# Designing a minibinder against an archaeal NIPSNAP domain

A phenylalanine on one of the target's helices is the landmark of this site, with acidic residues close by and a hydrophobic strand surface alongside. The target is a NIPSNAP domain-containing protein from unclassified Euryarchaeota, possibly just one domain of it.

Target sequence: MLYIWTAELKEGKEKEYKAWSLKNMAEYKKRAPTGWKLVGAYGTTMALAKFDVAWIWQFRKWSDVDAFFDLEDKVLDKLMDEENKFLLPGTTRGVVIREMEDWLMPITRVRKK

Starting 66-residue minibinder: SPLDDPGDPEGFRRYVNFIADEMERNGWPDHLVRRVRDAADAGDAEARRLAKEWFRRFPLDHDYPQ

Computed backbone of the complex, before any changes:
């Protein structure tokens, strides 16, 4: 499963955000909660996109979402606060996508039992 | 955001339950949907803090009307 996070940048912050992202990517990788992996960070190449930047994360099981919600990491929180200063307010979006074979299937107990 | 207005408890409950409904419709595990619904039902200062932290760190795309 993938979690795709997107946002729009404040006007003129593209180069500064790129530099900040590259500087801090290793820390985001290091601080990922158990079960989560950073796939990468991306900028759009088309002016008509509804977002400017994306970060793509992989996780394997739904209990990995609990690990994210239970996470207490002040360094990660500070990084997210720094990142937020480049973002156009109200433009952060996130979506979970699943492999097509799992799409529309209930995630609960059926397959594990 | 309805998460940021402590003077609108009905707005908070409606928004958080809408997110839980979207999660349920999309086949999220029952226990995760319950965690979100429990926050909506509690509606107290701790529930607001948790929901705000949760959706800040893990925003979900949706069409919740203003």
């Amino acid at each position: 499963m993938l979690y795709i996070w997107t946002a729009e940048l404040k006007e003129g912050k593209e180069k500064e955000y790129k530099a900040w992202s590259l500087k801090n990517m290793a820390e985001y990788k290091k601080r990922a909660p158990t079960g989560w992996k950073l796939v990468g960070a991306y900028g759009t190449t088309m002016a008509l996109a509804k977002f400017d930047v994306a970060w793509i994360w992989q996780f394997r099981k739904w209990s990995d979402v609990d690990a994210f919600f239970d996470l207490e990491d002040k360094v990660l929180d500070k990084l997210m606060d720094e990142e937020n200063k480049f973002l156009l307010p109200g433009t952060t979006r996130g979506v979970v996508i699943r492999e097509m074979e799992d799409w529309l299937m209930p995630i609960t107990r059926v397959r594990k039992k | 955001s309805p998460l940021d207005d402590p003077g609108d408890p009905e707005g908070f409950r409606r928004y958080v339950n809408f997110i839980a409904d979207e999660m349920e419709r999309n086949g999220w595990p029952d226990h995760l949907v319950r965690r979100v619904r429990d926050a909506a039902d509690a509606g107290d200062a701790e529930a607001r803090r948790l929901a705000k932290e949760w959706f800040r760190r893990f925003p979900l795309d949706h069409d919740y009307p203003q």

Every structure and outcome here comes from computation, and none from a bench measurement.

That landmark is target Phe69, initially contacted by the binder's second and third helices and the loop after them. Each round makes replacements in the binder and is compared with the working design, the best so far.

## 1. R35M

R35M gives a predicted loss. Binder Arg35, in helix 2, forms salt bridges with target Asp66 and Asp70 and rests against Phe69. Methionine could supply the packing but not the charge, a plausible cause, though the variant has no reliable pose to inspect.

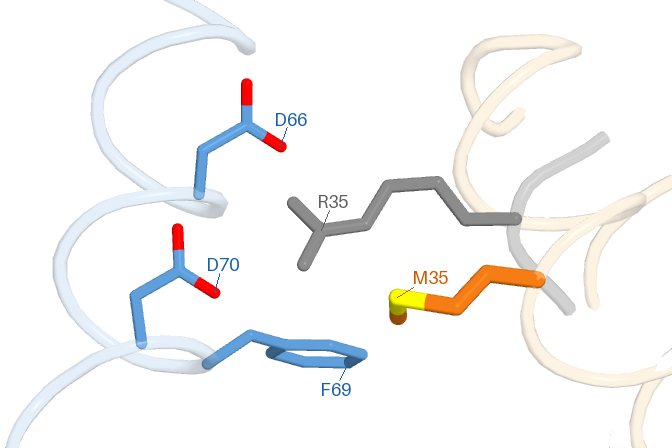
R35M near target Asp66, Phe69 and Asp70, with the old side chain gray, the new one orange and target residues blue. Each close-up shows one of several predicted models, with close polar atoms joined by dashes; the text counts only contacts that most of the models share.

## 2. L32F, F58Y and P59T

With L32F, F58Y and P59T together, the modelled interface deteriorates. Binder Leu32 lies against target Trp62, Val65 and Phe69. In the binder's loop, Phe58 meets target Tyr3, Trp36 and Phe69, while Pro59 touches Trp5 and Arg93 and makes backbone hydrogen bonds to Tyr3 and Gly94. Added bulk, polarity or flexibility could each disturb this, but the new pose is uncertain and the replacements cannot be separated.

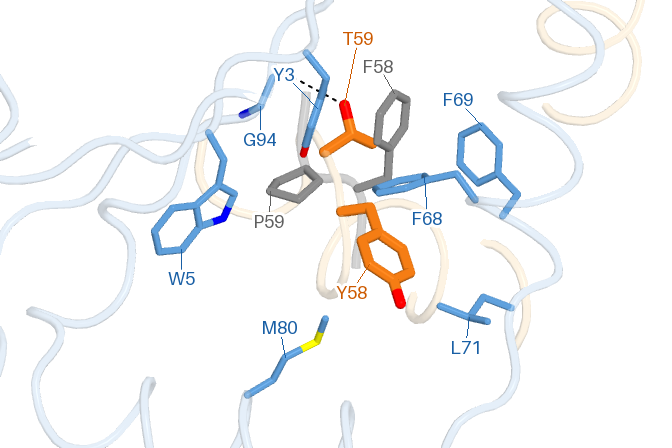
F58Y and P59T near target Tyr3, Trp5, Phe68, Phe69 and Gly94.

## 3. E53K

Computed binding goes up with E53K. Binder Glu53, in helix 3, sits near the like charge of target Asp77. Lysine instead forms a salt bridge with target Glu72 and a hydrogen bond to the Leu71 backbone. Trading repulsion for attraction probably outweighs what is lost elsewhere, including binder Arg35's bridge to target Asp66. Lys53 enters the working design.

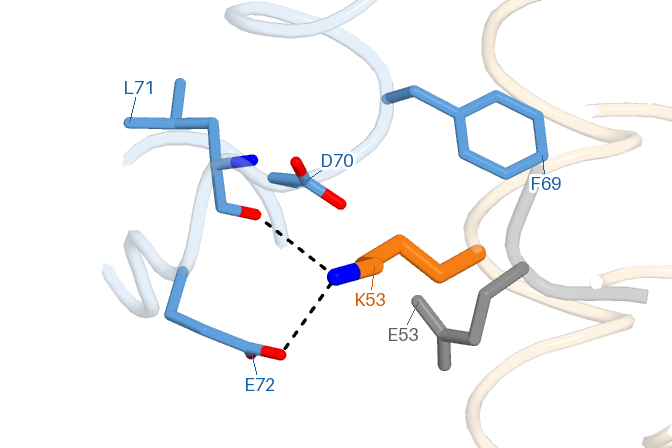
E53K beside target Phe69, Asp70, Leu71 and Glu72.

## 4. P29W

P29W brings a large predicted loss. Binder Pro29, in the loop before helix 2, only grazes target Thr108, and the variant cannot be placed confidently. So light a contact explains little; the proline may be shaping the loop, or tryptophan may not fit.

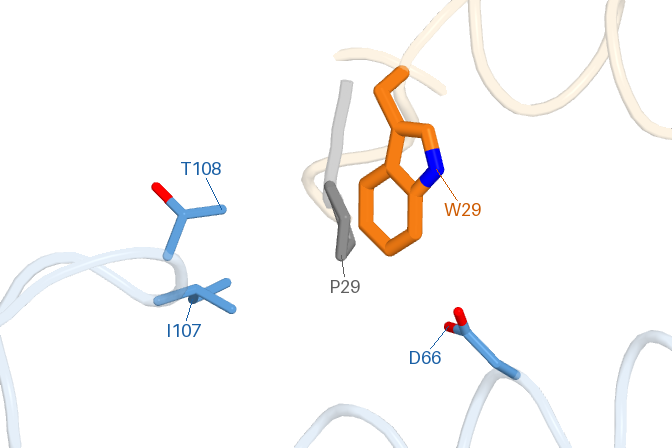
P29W, laid onto the earlier design's pose, near target Asp66, Ile107 and Thr108.

## 5. F58M

The modelled interface improves with F58M. Binder Phe58 contacts target Tyr3, Trp36, Val65, Phe68 and Phe69; methionine retains Tyr3, Trp36 and Phe68. Meanwhile binder Trp28 moves off target Phe69 onto Trp62 and Val96, and binder Pro29 regains target Ile107. A flexible side chain may fill this aromatic pocket while letting the rest settle better. Met58 is kept.

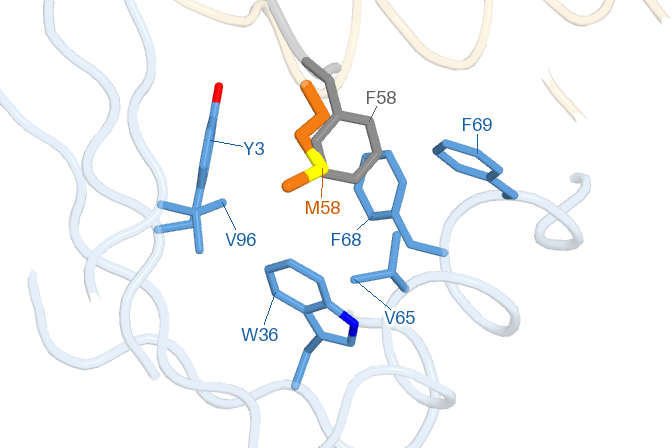
F58M among target Tyr3, Trp36, Val65, Phe68, Phe69 and Val96.

## 6. R57L

R57L sends computed binding down. Binder Arg57, in helix 3, packs against target Phe68 and Met80, hydrogen bonds to the Leu71 backbone and pairs with Asp77. Leucine contacts Tyr3 and Phe68 instead, and binder Met58 loses its pocket contacts. A purely hydrophobic side chain here seems to abandon the polar partners and intrude on its neighbour's place.

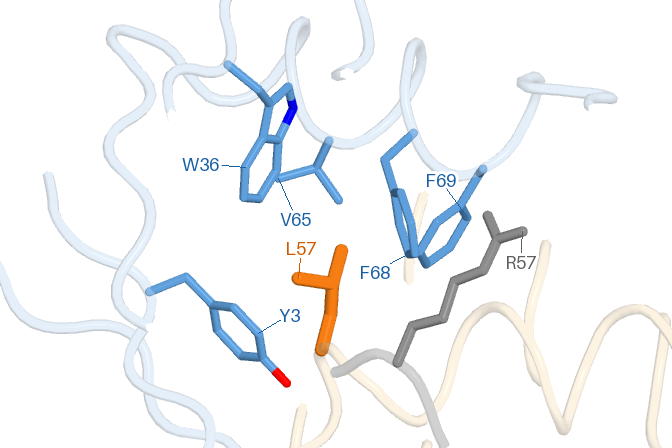
R57L, with the old binder laid onto the new pose, near target Tyr3, Trp36, Val65, Phe68 and Phe69.

## 7. P59L, L60F and D61N

Combining P59L, L60F and D61N produces a predicted loss. The pose shifts, and binder Leu59 lies against target Phe69 where proline met Trp5. Binder Phe60 finds no steady partner, whereas leucine brushed target Tyr3 and Gly94. Binder Asn61 touches target Thr92, giving up the aspartate's Arg93 salt bridge, Gly94 backbone bond and Val95 packing. The loop probably loses its alignment with the strand, though no single replacement can be blamed.

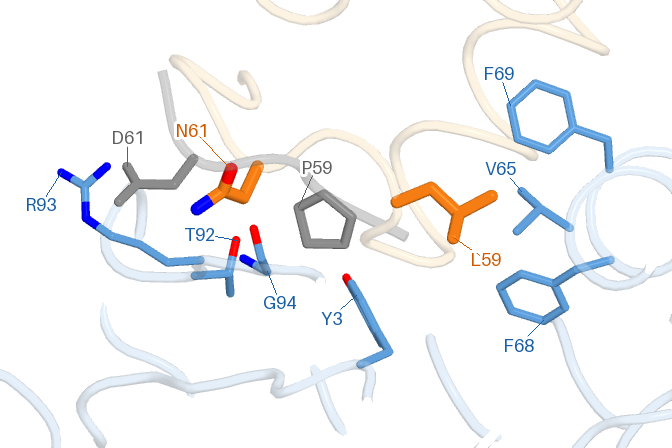
P59L and D61N near target Tyr3, Phe69, Thr92, Arg93 and Gly94.

## 8. W54F

The modelled interface deteriorates sharply with W54F. Binder Trp54, in helix 3, both packs against target Phe69 and hydrogen bonds to its backbone. Phenylalanine is smaller and lacks the indole NH, so it likely cannot do both jobs. No dependable pose emerges.

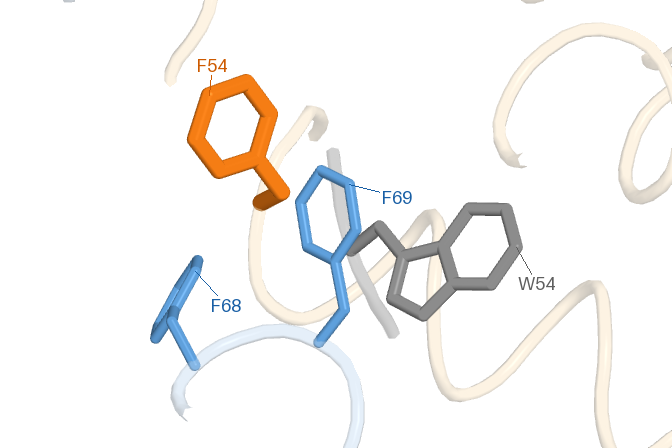
W54F beside target Phe68 and Phe69.

## 9. A47S

A47S yields a predicted gain. Neither alanine nor serine at this helix 3 position touches the target consistently, and binder Pro29 loses its contact with target Ile107. The contacts do not explain the result. Ser47 carries forward.

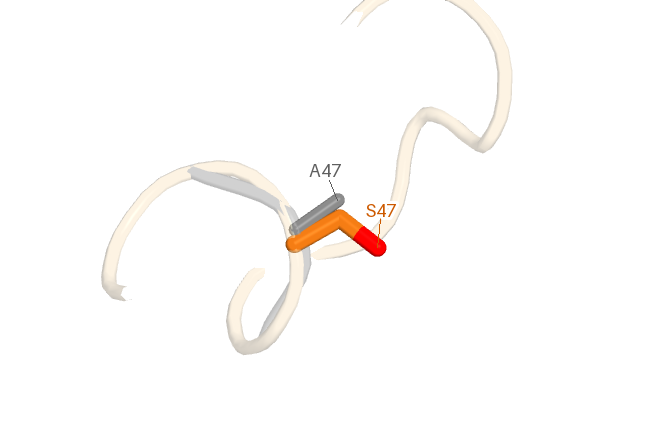
A47S, with no target residue close enough to be drawn.

## 10. R49I, R57Q and M58S

Computed binding goes down steeply with R49I, R57Q and M58S. Binder Ile49 loses arginine's salt bridge to target Glu72. In a shifted pose, binder Gln57 hydrogen bonds to target Asn84 and Thr92, away from arginine's partners around Asp77. Binder Ser58 leaves the aromatic pocket, and Lys53 switches from target Glu72 to Asp77. Removing a charge pair and a hydrophobic anchor together may let the binder slide, but individual effects are unresolved.

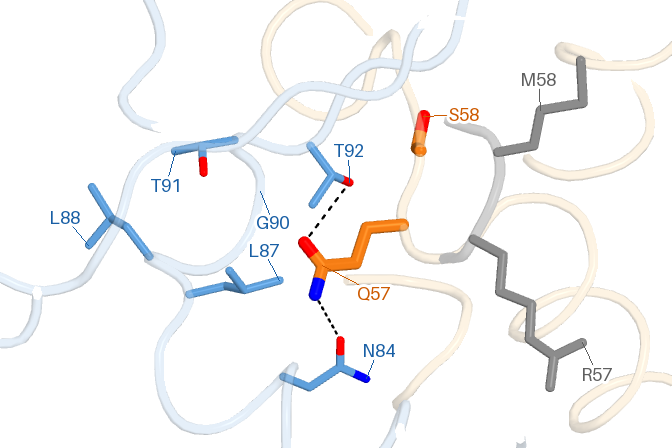
R57Q and M58S, with the old binder laid onto the new pose, near target Asn84, Leu87, Leu88 and Thr92.

## 11. R25K

R25K causes a large predicted loss. Binder Arg25, in helix 1, has no persistent target contact, and lysine preserves its charge, yet the variant lacks a trustworthy pose. The interface offers no explanation; arginine may support the binder's own fold.

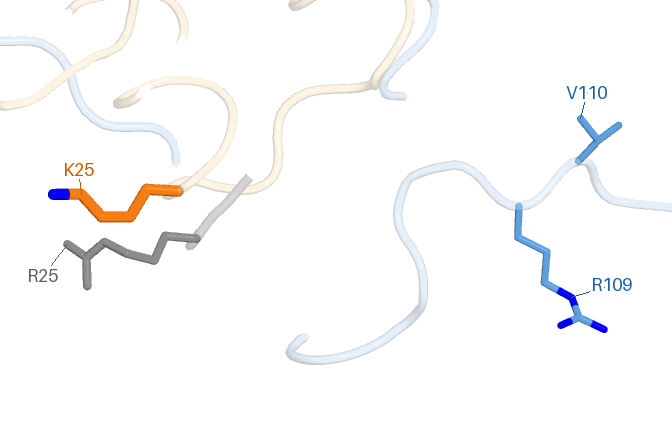
R25K near target Arg109 and Val110.

## 12. V36L

With V36L, the modelled interface deteriorates badly. Binder Val36, in helix 2, sits against target Phe69, which the longer leucine hardly reaches. Binder Met58 picks up Phe69 and Arg56 bonds to the target's Asp77 backbone, without making up the difference. Valine's compact shape may suit this space.

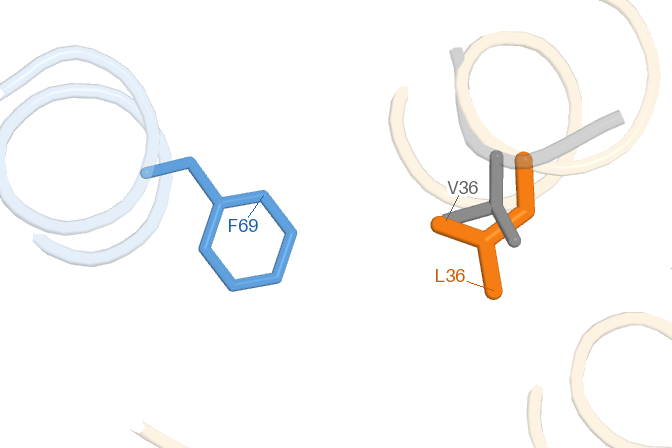
V36L beside target Phe69.

## 13. V36I

V36I lowers computed binding. Isoleucine keeps valine's beta branch and its contact with target Phe69, perhaps why the drop is smaller than with leucine. The contacts alone show no cause, but both results suggest little room for an extra carbon.

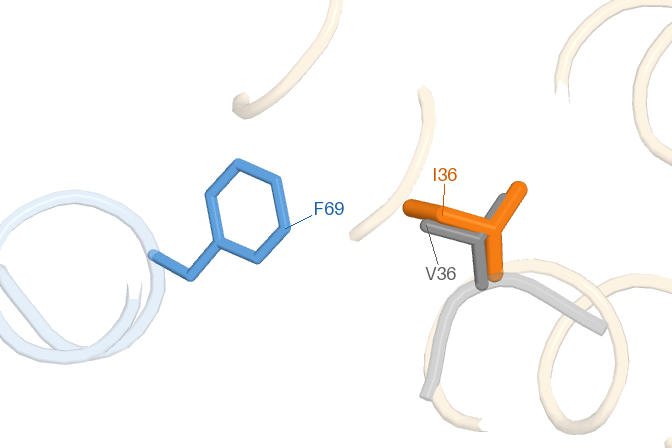
V36I beside target Phe69.

## 14. E24R, L50Q and H62V

Together, E24R, L50Q and H62V give a predicted gain. Binder Gln50, in helix 3, hydrogen bonds to target Glu72, which leucine only skimmed. Binder positions 24 and 62 make no lasting target contact before or after. Against this, binder Glu46 now lies near target Glu72, and Pro59 loses its backbone bond to target Gly94. The new hydrogen bond may help, but the credit belongs to the set, which joins the working design.

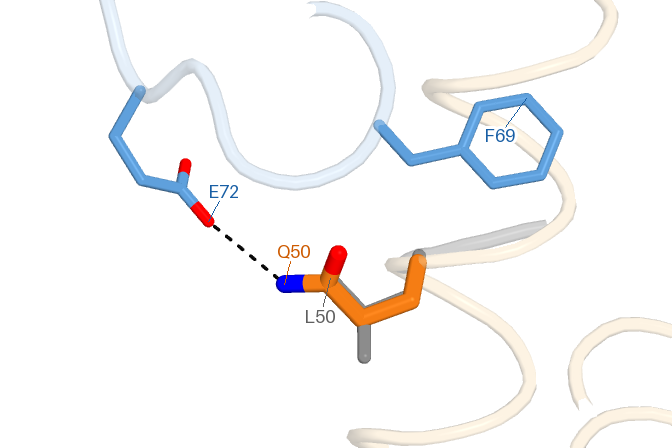
L50Q near target Phe69 and Glu72.

## 15. R57Q

The modelled interface improves with R57Q alone. Binder Gln57 keeps arginine's packing against target Phe68 and Met80 and replaces the Asp77 salt bridge with a hydrogen bond. Contacts with target Leu71 and Leu76 disappear, as do hydrogen bonds from binder Gln50 to target Glu72 and from binder Lys53 to the target's Phe69 backbone, so the gain is not obvious from contacts.

Given leucine's result, this position seems to need a polar tip more than a charge. Round 10's loss therefore probably involved its other replacements. Gln57 is retained.

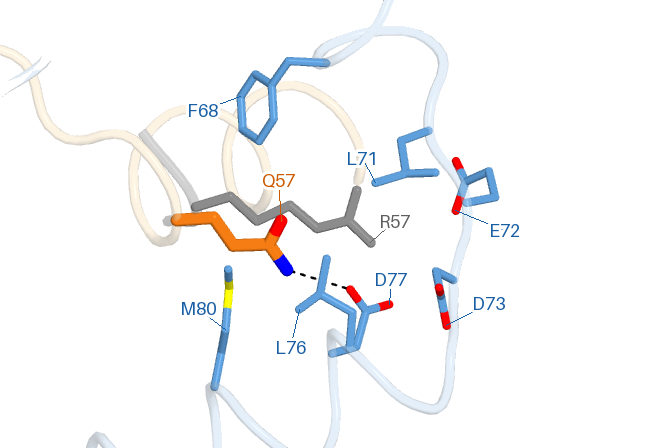
R57Q among target Phe68, Leu71, Asp77 and Met80.

## 16. M58I

M58I leads to a large predicted loss. Binder Ile58 still contacts target Tyr3, Trp36 and Phe68, but the pose shifts. Binder Gln57 loses target Asp77, and binder Pro59 loses target Tyr3 and Trp5, while Ile58's backbone takes over the Tyr3 bond. Branching next to the backbone may force the loop to rearrange where methionine can simply bend.

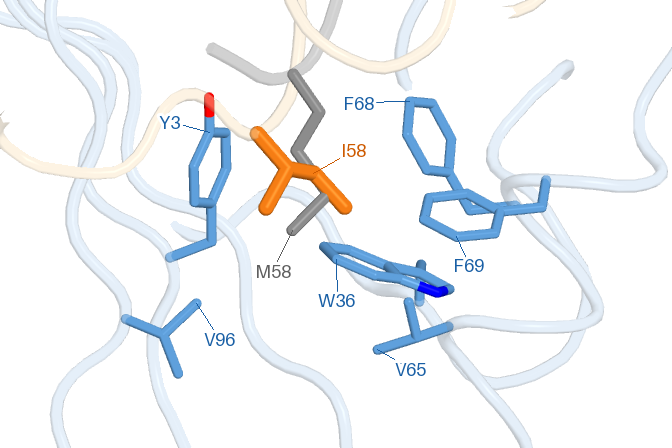
M58I among target Tyr3, Trp36, Val65, Phe68, Phe69 and Val96.

## What this target wants

The best design comes from round 15 and carries E24R, A47S, L50Q, E53K, R57Q, F58M and H62V. Its interface is confidently modelled, and its predicted binding is far better than at the start.

Final sequence: SPLDDPGDPEGFRRYVNFIADEMRRNGWPDHLVRRVRDAADAGDAESRRQAKKWFRQMPLDVDYPQ

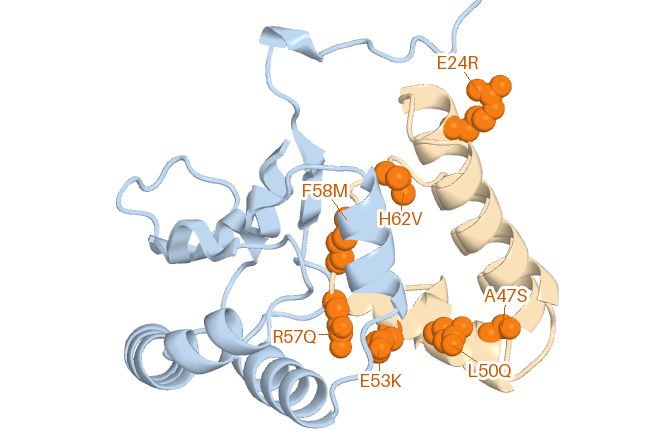
The final complex, with the target pale blue, the binder pale orange and side chains that differ from the start as orange spheres.

The predictions favor close hydrophobic packing around target Phe69, from binder Leu32, a compact Val36 and Trp54 with its hydrogen-bonding ring. Binder Trp28 covers target Trp62, Val65 and Val96, while flexible Met58 suits the pocket of target Tyr3, Trp36 and Phe68.

At the acidic rim, they favor positive or polar side chains: binder Arg35 for target Asp66 and Asp70, Arg49 and Lys53 for Glu72, and Gln57 for Asp77. Along the strands, binder Pro59 meets target Tyr3 and Trp5, and binder Asp61 holds target Arg93 and Gly94.

They disfavor an acid at binder position 53, purely hydrophobic side chains at 35 or 57, extra bulk at 36, phenylalanine at 54 and isoleucine at 58. Binder Arg25 and Pro29 are also best preserved in these models, despite making little or no target contact.